Q: The target is a beta-lactamase-inhibitor-like PepSY-like domain-containing protein from a Bacteroidota bacterium.

Target sequence: MHPVSAQAPIDNKSIPESVKKNFADKFPSVQNPIWTQPSPGFLETNFVFEKHYIEVMFSTFGDWVSTDTKLKVEEFPASATAYLASNISGGKITGYFKSETMKGIGFYAEVKESGKIFTYTFDADGNFLSKVEEEE

Starting nanobody, numbered sequentially along its chain: EVQLQESGGGLVQAGGSLRLSCAASGRISRIAIMGWFRQAPGKEREFVAEISLYTSYTYYADSVKGRFTISRDNAKNTVYLQMNSLKPEDTAVYYCAALRTGFSATYYWGQGTQVTVSS

Predicted structure:
């Protein structure tokens, strides 16, 4: 099924001033971010910050919602890496990520396995939580 | 796989109320936003309301502001749409939607529930 979401960059003039201000306060070294609107009430942008690729979501009211960070394998929790090594069968790990929200930190990895793409999710301590098949 | 189960649709007279529910199950990590869209016969699917599961912020289409309220049950993966002061133009199939965020944002959809508002 084709996703129903806004994919095209949004004109900077259409971004609420509160979002721009709060983004600049949180990421002062990132200039001229390009925004997309994955849903009517939420905006997201991605960029390099402190040597990591990150994706950030704000509400249209200017509140920070989440920050997702692409990690190097050595930055992933060792227990989570061990779980993946023991539980993927012939699969290839294609990415490691940290998720941060007001409720805390989590981790997830993308794995290509048996011709399918899966997301493995772990809590802040690296304990396994779930395996989810990605839809194309 | 995320499964979305809608309930609460039906037939109601203009001025009446209905409450829709949507329960999410399966692999729901990184589902950050849930909401409702609707599609009337011969029209494109349109946004109705959404809520962040992280922050509880809400957003509504202008056509439903003040009449519809989206809410969530913090103990369950369930969102509700309270629809008050219903009008015949609210007649549509209502779809629950869940947005998984991050580097590959994707919507998941329910099967829809019919709401019919008679004059």
């Amino acid at each position: 099924m084709h996703p129903v979401s806004a994919q095209a960059p949004i004109d900077n003039k259409s971004i609420p001033e509160s979002v721009k201000k709060n983004f600049a306060d949180k990421f002062p070294s990132v200039q001229n971010p390009i925004w997309t609107q994955p849903s009517p009430g939420f905006l997201e942008t991605n960029f390099v910050f402190e040597k990591h690729y990150i994706e950030v979501m704000f509400s249209t009211f200017g509140d920070w919602v989440s920050t997702d960070t692409k990690l190097k394998v050595e930055e992933f929790p060792a227990s989570a890496t061990a779980y993946l090594a023991s539980n993927i069968s012939g699969g290839k790990i294609t990415g490691y990520f940290k998720s941060e929200t007001m409720k805390g930190i989590g981790f997830y990895a993308e794995v290509k396995e048996s011709g399918k793409i899966f997301t493995y999710t772990f809590d802040a301590d690296g304990n396994f939580l779930s395996k989810v098949e990605e839809e194309e | 796989e995320v499964q979305l189960q809608e309930s609460g649709g039906g037939l109601v007279q203009a001025g009446g109320s209905l409450r829709l529910s949507c329960a999410a199950s399966g692999r729901i990590s990184r589902i950050a936003i849930m909401g409702w869209f609707r599609q009337a016969p011969g029209k494109e699917r349109e946004f109705v309301a959404e809520i962040s599961l992280y922050t509880s912020y809400t957003y509504y289409a202008d056509s439903v502001k003040g009449r519809f309220t989206i809410s969530r049950d913090n103990a369950k993966n369930t969102v509700y749409l309270q629809m008050n002061s219903l009008k015949p133009e609210d007649t549509a199939v209502y779809y629950c939607a869940a947005l998984r965020t991050g580097f590959s944002a994707t919507y998941y959809w329910g099967q829809g529930t019919q709401v019919t508002v008679s004059s």

A: All the structures and binding outcomes discussed here are computed predictions, not measurements.

Q: What happens on changing the binder's serine 52 to glycine, in CDR2?

A: The variant ranks worse than the starting design, which stays as the template. Ser52 rests against the target's Phe42, whereas glycine hardly reaches that ring. Binder Tyr57 gains contact with Phe42 but loses its hydrogen bond to target Asp63. Even a small side chain seems useful in filling this space.

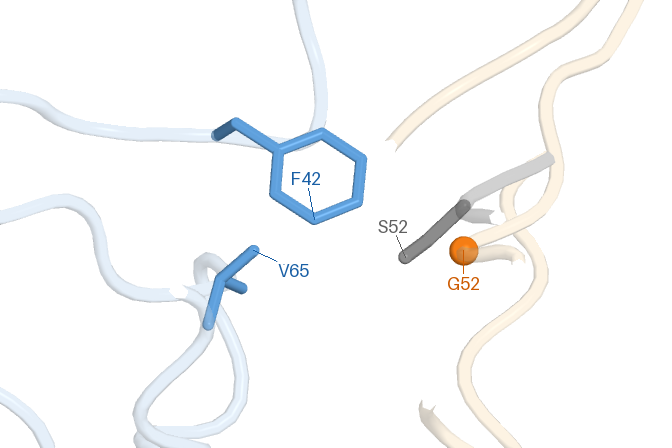
Serine 52 to glycine, with the old side chain gray, the new residue orange, and target Phe42 and Val65 blue. Throughout, dashed lines are the polar contacts of just the one model drawn; the text counts only contacts that most of the models share.

Q: And arginine 100 to threonine, in CDR3?

A: Predicted binding is weaker. Arg100 forms a salt bridge with Glu134 in the target's acidic tail. Threonine is short and neutral and finds no lasting contact, so the missing charge pair is the likely cost.

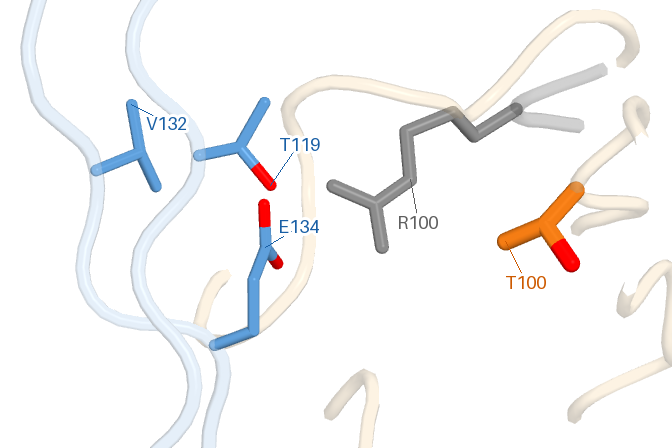
Arginine 100 to threonine, near target Thr119, Val132 and Glu134.

Q: How does phenylalanine 103 to proline fare, in the same loop?

A: It comes out behind in the prediction. Phe103 lies against target Tyr53, Glu55, Asp68 and Phe97, and its backbone hydrogen bonds to Glu55. Proline touches only target Phe97 and Tyr108, and the binder shifts position. It has neither a broad aromatic ring nor a backbone NH, and either loss could matter.

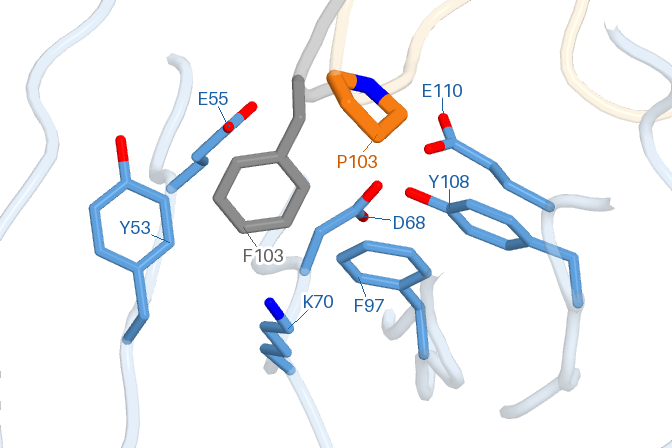
Phenylalanine 103 to proline, among target Tyr53, Glu55, Asp68, Phe97 and Tyr108.

Q: What about serine 29 to phenylalanine, in CDR1?

A: The modelled interface improves, and this variant becomes the template. Serine hydrogen bonds to target Thr121 and Ser130. Phenylalanine gives up those bonds and spreads across target Ser99, Gly106 and Thr121. These small strand residues probably leave room for a ring, and covering them appears to be worth more than the polar contacts.

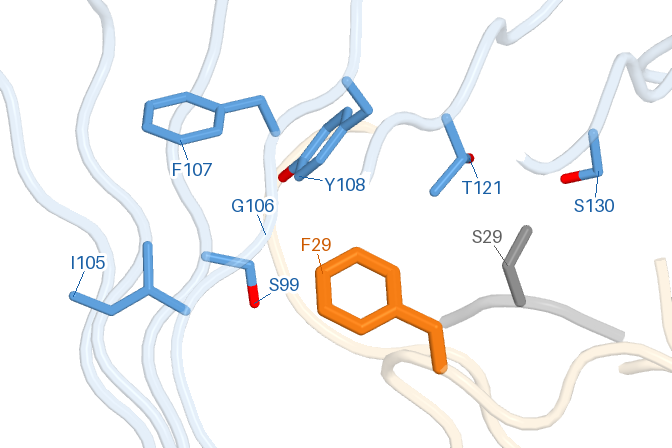
Serine 29 to phenylalanine, beside target Ser99, Gly106, Thr121 and Ser130.

Q: Next door, what does isoleucine 28 to glycine do?

A: The ranking is about the same, and the template keeps Ile28. Neither residue makes steady contact with the target, which may be why the side chain can go. Elsewhere, binder Thr106 loses touch with target Met1 at no evident cost.

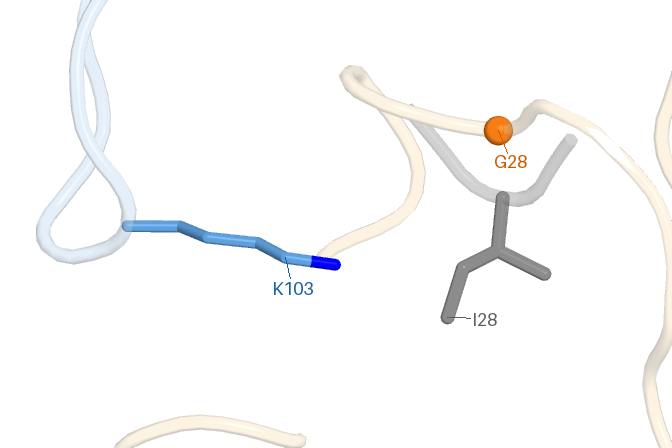
Isoleucine 28 to glycine, shown with target Lys103.

Q: And threonine 55 to arginine, in CDR2?

A: This replacement is predicted to impair binding. Threonine sits against target Asp63; arginine keeps that contact, adds a salt bridge to it and reaches target Met102. However, binder Tyr57 loses its contact with target Gly41 and its hydrogen bond to Thr60. The new charge pair may not repay the disturbance to a neighbour.

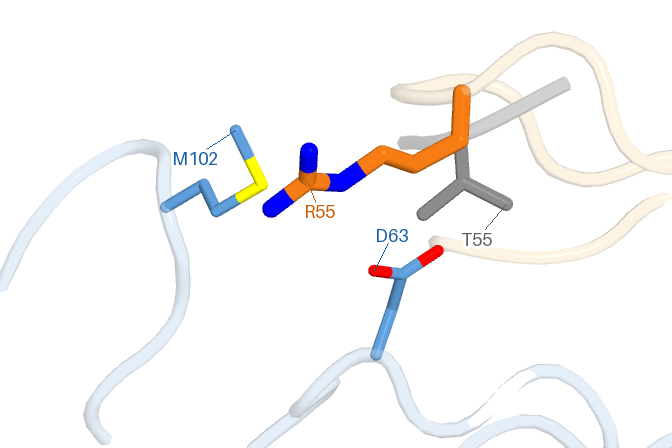
Threonine 55 to arginine, beside target Asp63 and Met102.

Q: What comes of leucine 99 to valine, in CDR3?

A: It ranks worse. Leucine only grazes target Val4 and Met57, and the shorter valine has no steady partner. Binder Arg72 also ends up near the like-charged target Lys103, and binder Trp109 loses target His2. These modest changes do not single out a cause.

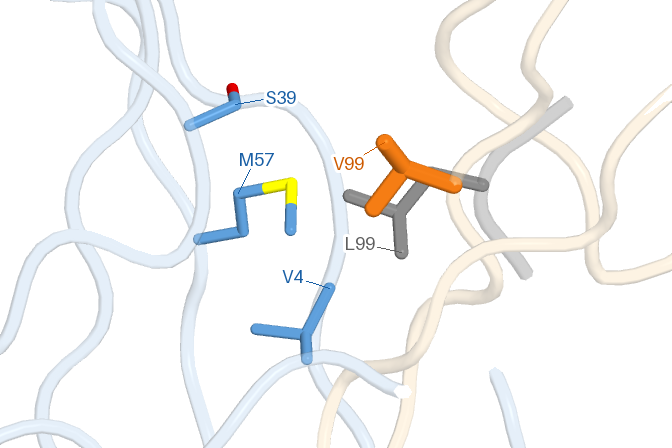
Leucine 99 to valine, near target Val4, Ser39 and Met57.

Q: How about arginine 30 to lysine, in CDR1?

A: The modelled interface deteriorates. In the template, Arg30 forms a salt bridge with target Asp68 and leans on target Ser99 and Tyr108. Lysine retains the bridge and the tyrosine contact, but both it and binder Phe29 lose Ser99. This suggests that arginine's broad, flat end contributes shape as well as charge.

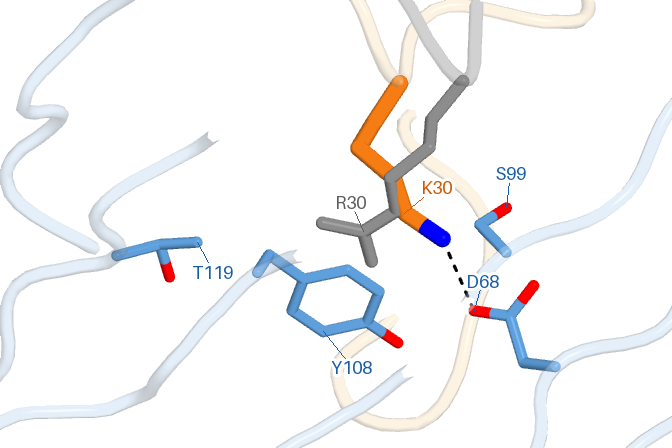
Arginine 30 to lysine, with target Asp68, Ser99 and Tyr108.

Q: What is the result of phenylalanine 29 to glutamate?

A: Predicted binding is weaker. Glutamate touches target Thr121 and hydrogen bonds to Ser130, much as the original serine does, but gives up Ser99 and Gly106. With both polar residues behind phenylalanine, this patch appears to prefer nonpolar cover.

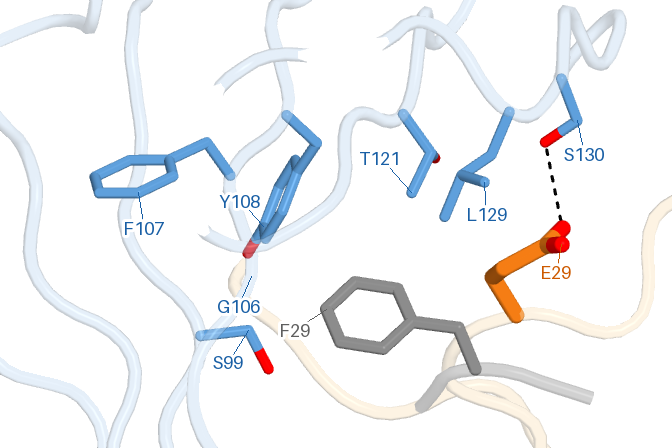
Phenylalanine 29 to glutamate, beside target Ser99, Gly106, Thr121 and Ser130.

Q: And tyrosine 107 to glycine, in CDR3?

A: That variant comes out behind in the prediction. The tyrosine rests on target Val4, while glycine merely brushes Pro3. Binder Tyr57 also loses its hold on target Gly41 and Thr60. Lost packing and a more flexible loop are both plausible reasons.

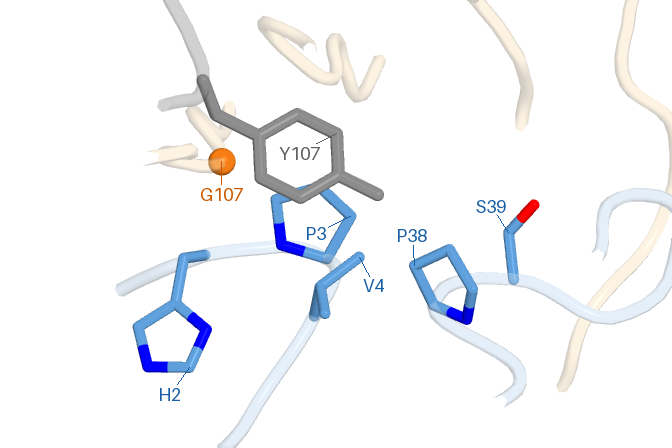
Tyrosine 107 to glycine, near target Pro3, Val4 and Pro38.

Q: What does phenylalanine 103 to tyrosine do?

A: It ranks far worse. In the template, Phe103 nestles among target Tyr53, Ile54, Glu55, Asp68, Thr69 and Phe97, with a backbone hydrogen bond to target Tyr108. The variant cannot be placed reliably on the target, so its contacts are unknown. Perhaps the site is too snug for an added hydroxyl.

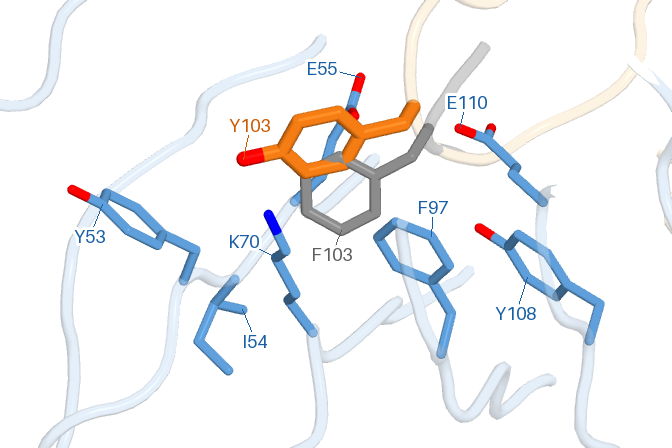
Phenylalanine 103 to tyrosine, shown with target Tyr53, Ile54, Glu55 and Phe97.

Q: What about the adjacent glycine 102 to serine?

A: Predicted binding is far weaker, again with no dependable bound arrangement. Gly102 skims target Glu44, Glu55, Asp68 and Tyr108. There may be no room for a side chain, or the loop may need a backbone shape that glycine adopts easily in order to seat Phe103.

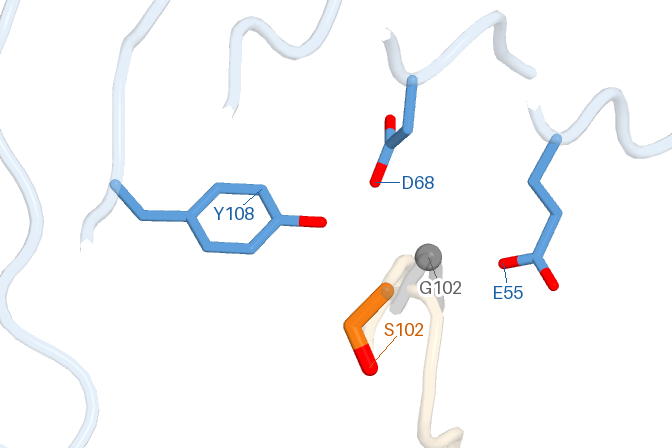
Glycine 102 to serine, shown with target Glu55, Asp68 and Tyr108.

Q: Back in CDR1, how does arginine 30 to methionine fare?

A: It is predicted to impair binding. Methionine lies against target Tyr108 and Thr121 but cannot form arginine's salt bridge with Asp68, and it misses Ser99. Binder Phe29 meanwhile loses Thr121. Taken with lysine, this suggests that neither charge alone nor a long nonpolar chain substitutes for arginine.

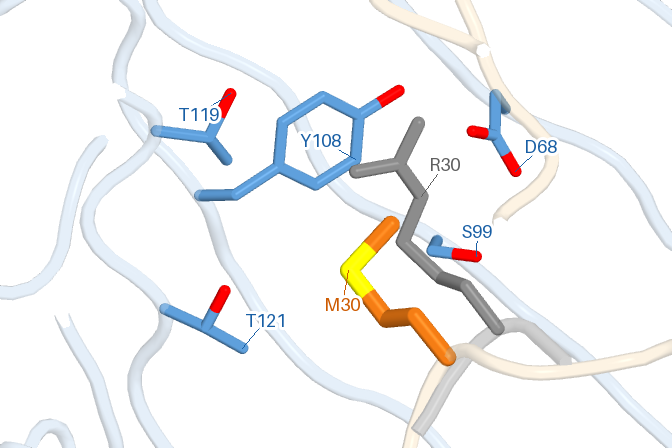
Arginine 30 to methionine, with target Asp68, Ser99, Tyr108 and Thr121.

Q: And tyrosine 107 to arginine, in CDR3?

A: This variant comes out ahead in the prediction and becomes the template, carrying Phe29 with it. Contact with target Val4 gives way to a hydrogen bond to the backbone of target Pro38. Arginine's length and hydrogen bond donors probably suit a loop carbonyl, offering a reach that glycine lacks.

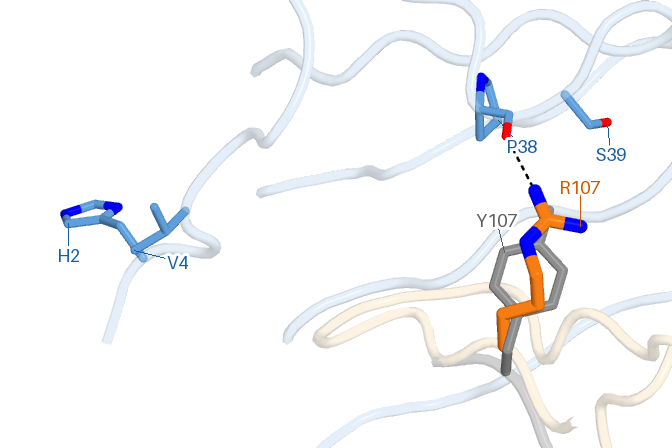
Tyrosine 107 to arginine, near target His2, Val4 and Pro38.

Q: What follows from threonine 101 to histidine, also in CDR3?

A: Predicted binding is stronger, so His101 joins the template. Threonine contacts only target Met57. Histidine preserves that contact, settles against target Ser66, and hydrogen bonds to both Ser66 and Asp68. Its ring can pack while its nitrogens engage polar groups, which seems to fit this mixed stretch of sheet.

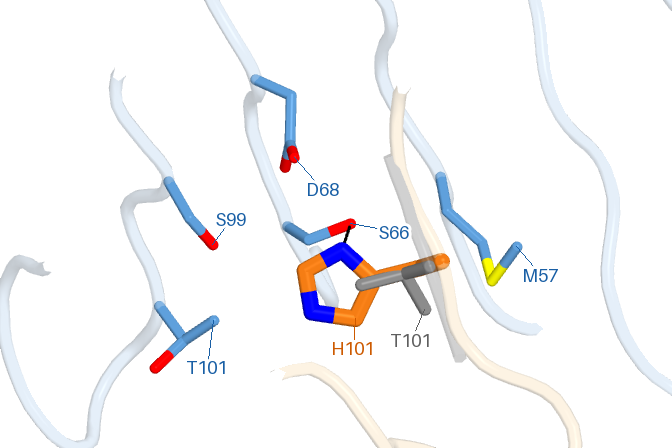
Threonine 101 to histidine, beside target Met57, Ser66 and Asp68.

Q: How about threonine 106 to glutamine, further along that loop?

A: Predicted binding is essentially unchanged, and Thr106 stays. Threonine rests on target Met1, whereas glutamine only brushes Met1, His2, Pro3 and Glu135. A salt bridge from binder Arg30 to target Asp68 reappears, but the exchange brings no clear net benefit.

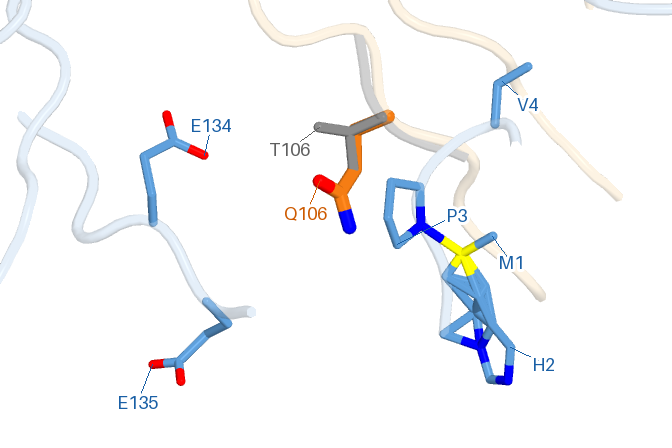
Threonine 106 to glutamine, near target Met1, His2, Pro3 and Glu135.

Q: What happens with histidine 101 to leucine?

A: The modelled interface deteriorates sharply. Leucine still touches target Met57 but cannot make the hydrogen bonds to Ser66 and Asp68. Binder Phe29 also loses target Ser99, Gly106 and Tyr108. Histidine's polar contacts therefore look important, and the disruption seems to spread to CDR1.

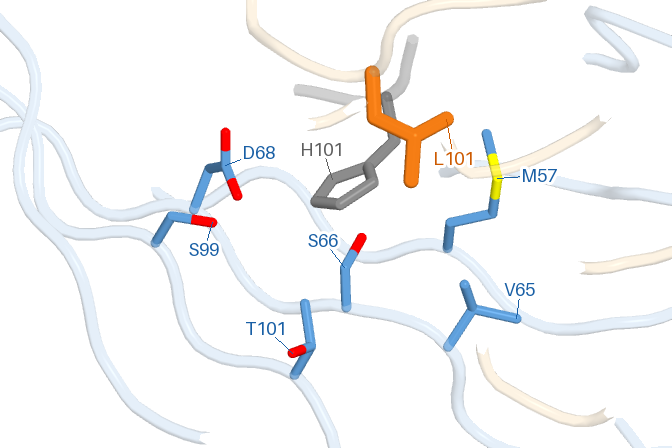
Histidine 101 to leucine, beside target Met57, Ser66 and Asp68.

Q: And isoleucine 33 to valine, in CDR1?

A: It ranks about level with the template, which keeps Ile33. Both side chains press against target Phe42, so the smaller branched hydrophobic residue appears sufficient for this contact.

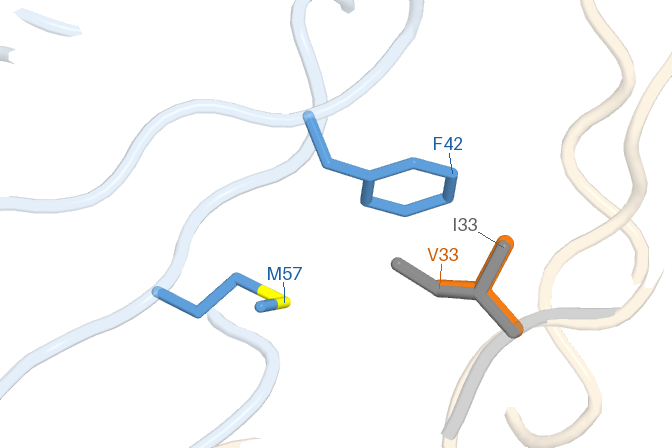
Isoleucine 33 to valine, with target Phe42 and Met57.

Q: Which design is best overall?

A: The template combining serine 29 to phenylalanine, tyrosine 107 to arginine and threonine 101 to histidine. It ranks far better than the start, and its interface is predicted with confidence.

Final sequence: EVQLQESGGGLVQAGGSLRLSCAASGRIFRIAIMGWFRQAPGKEREFVAEISLYTSYTYYADSVKGRFTISRDNAKNTVYLQMNSLKPEDTAVYYCAALRHGFSATRYWGQGTQVTVSS

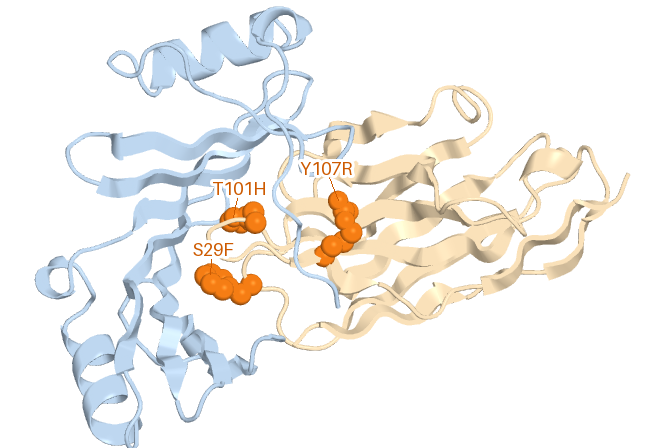
The final complex, with the target pale blue, the binder pale orange and side chains that differ from the start as orange spheres.

Q: What does this target want from a binder?

A: The predictions favor a CDR3 that fits closely against the target's sheet. That means histidine at 101 to hydrogen bond with target Ser66 and Asp68, glycine at 102, and an unsubstituted phenylalanine ring at 103 beside target Tyr53 and Phe97. Arginine is favored at 100 to pair with target Glu134, and at 107 to reach the backbone of target Pro38.

In CDR1, they favor phenylalanine at 29 over the target's small strand residues, and arginine at 30 against target Ser99 and Tyr108. Binder Ile33, Glu50, Ser52 and Tyr57 gather around target Phe42, although Glu50 and Tyr57 are not themselves varied. Positions 28, 33 and 106 tolerate the replacements tried.

The predictions most strongly disfavor leucine at 101, serine at 102 and tyrosine at 103. They also argue against proline at 103, glutamate at 29, lysine or methionine at 30, and trimming the side chains at 52, 99, 100 or 107. An added salt bridge, as at 55, is no assurance of a better modelled interface when neighbouring contacts are lost.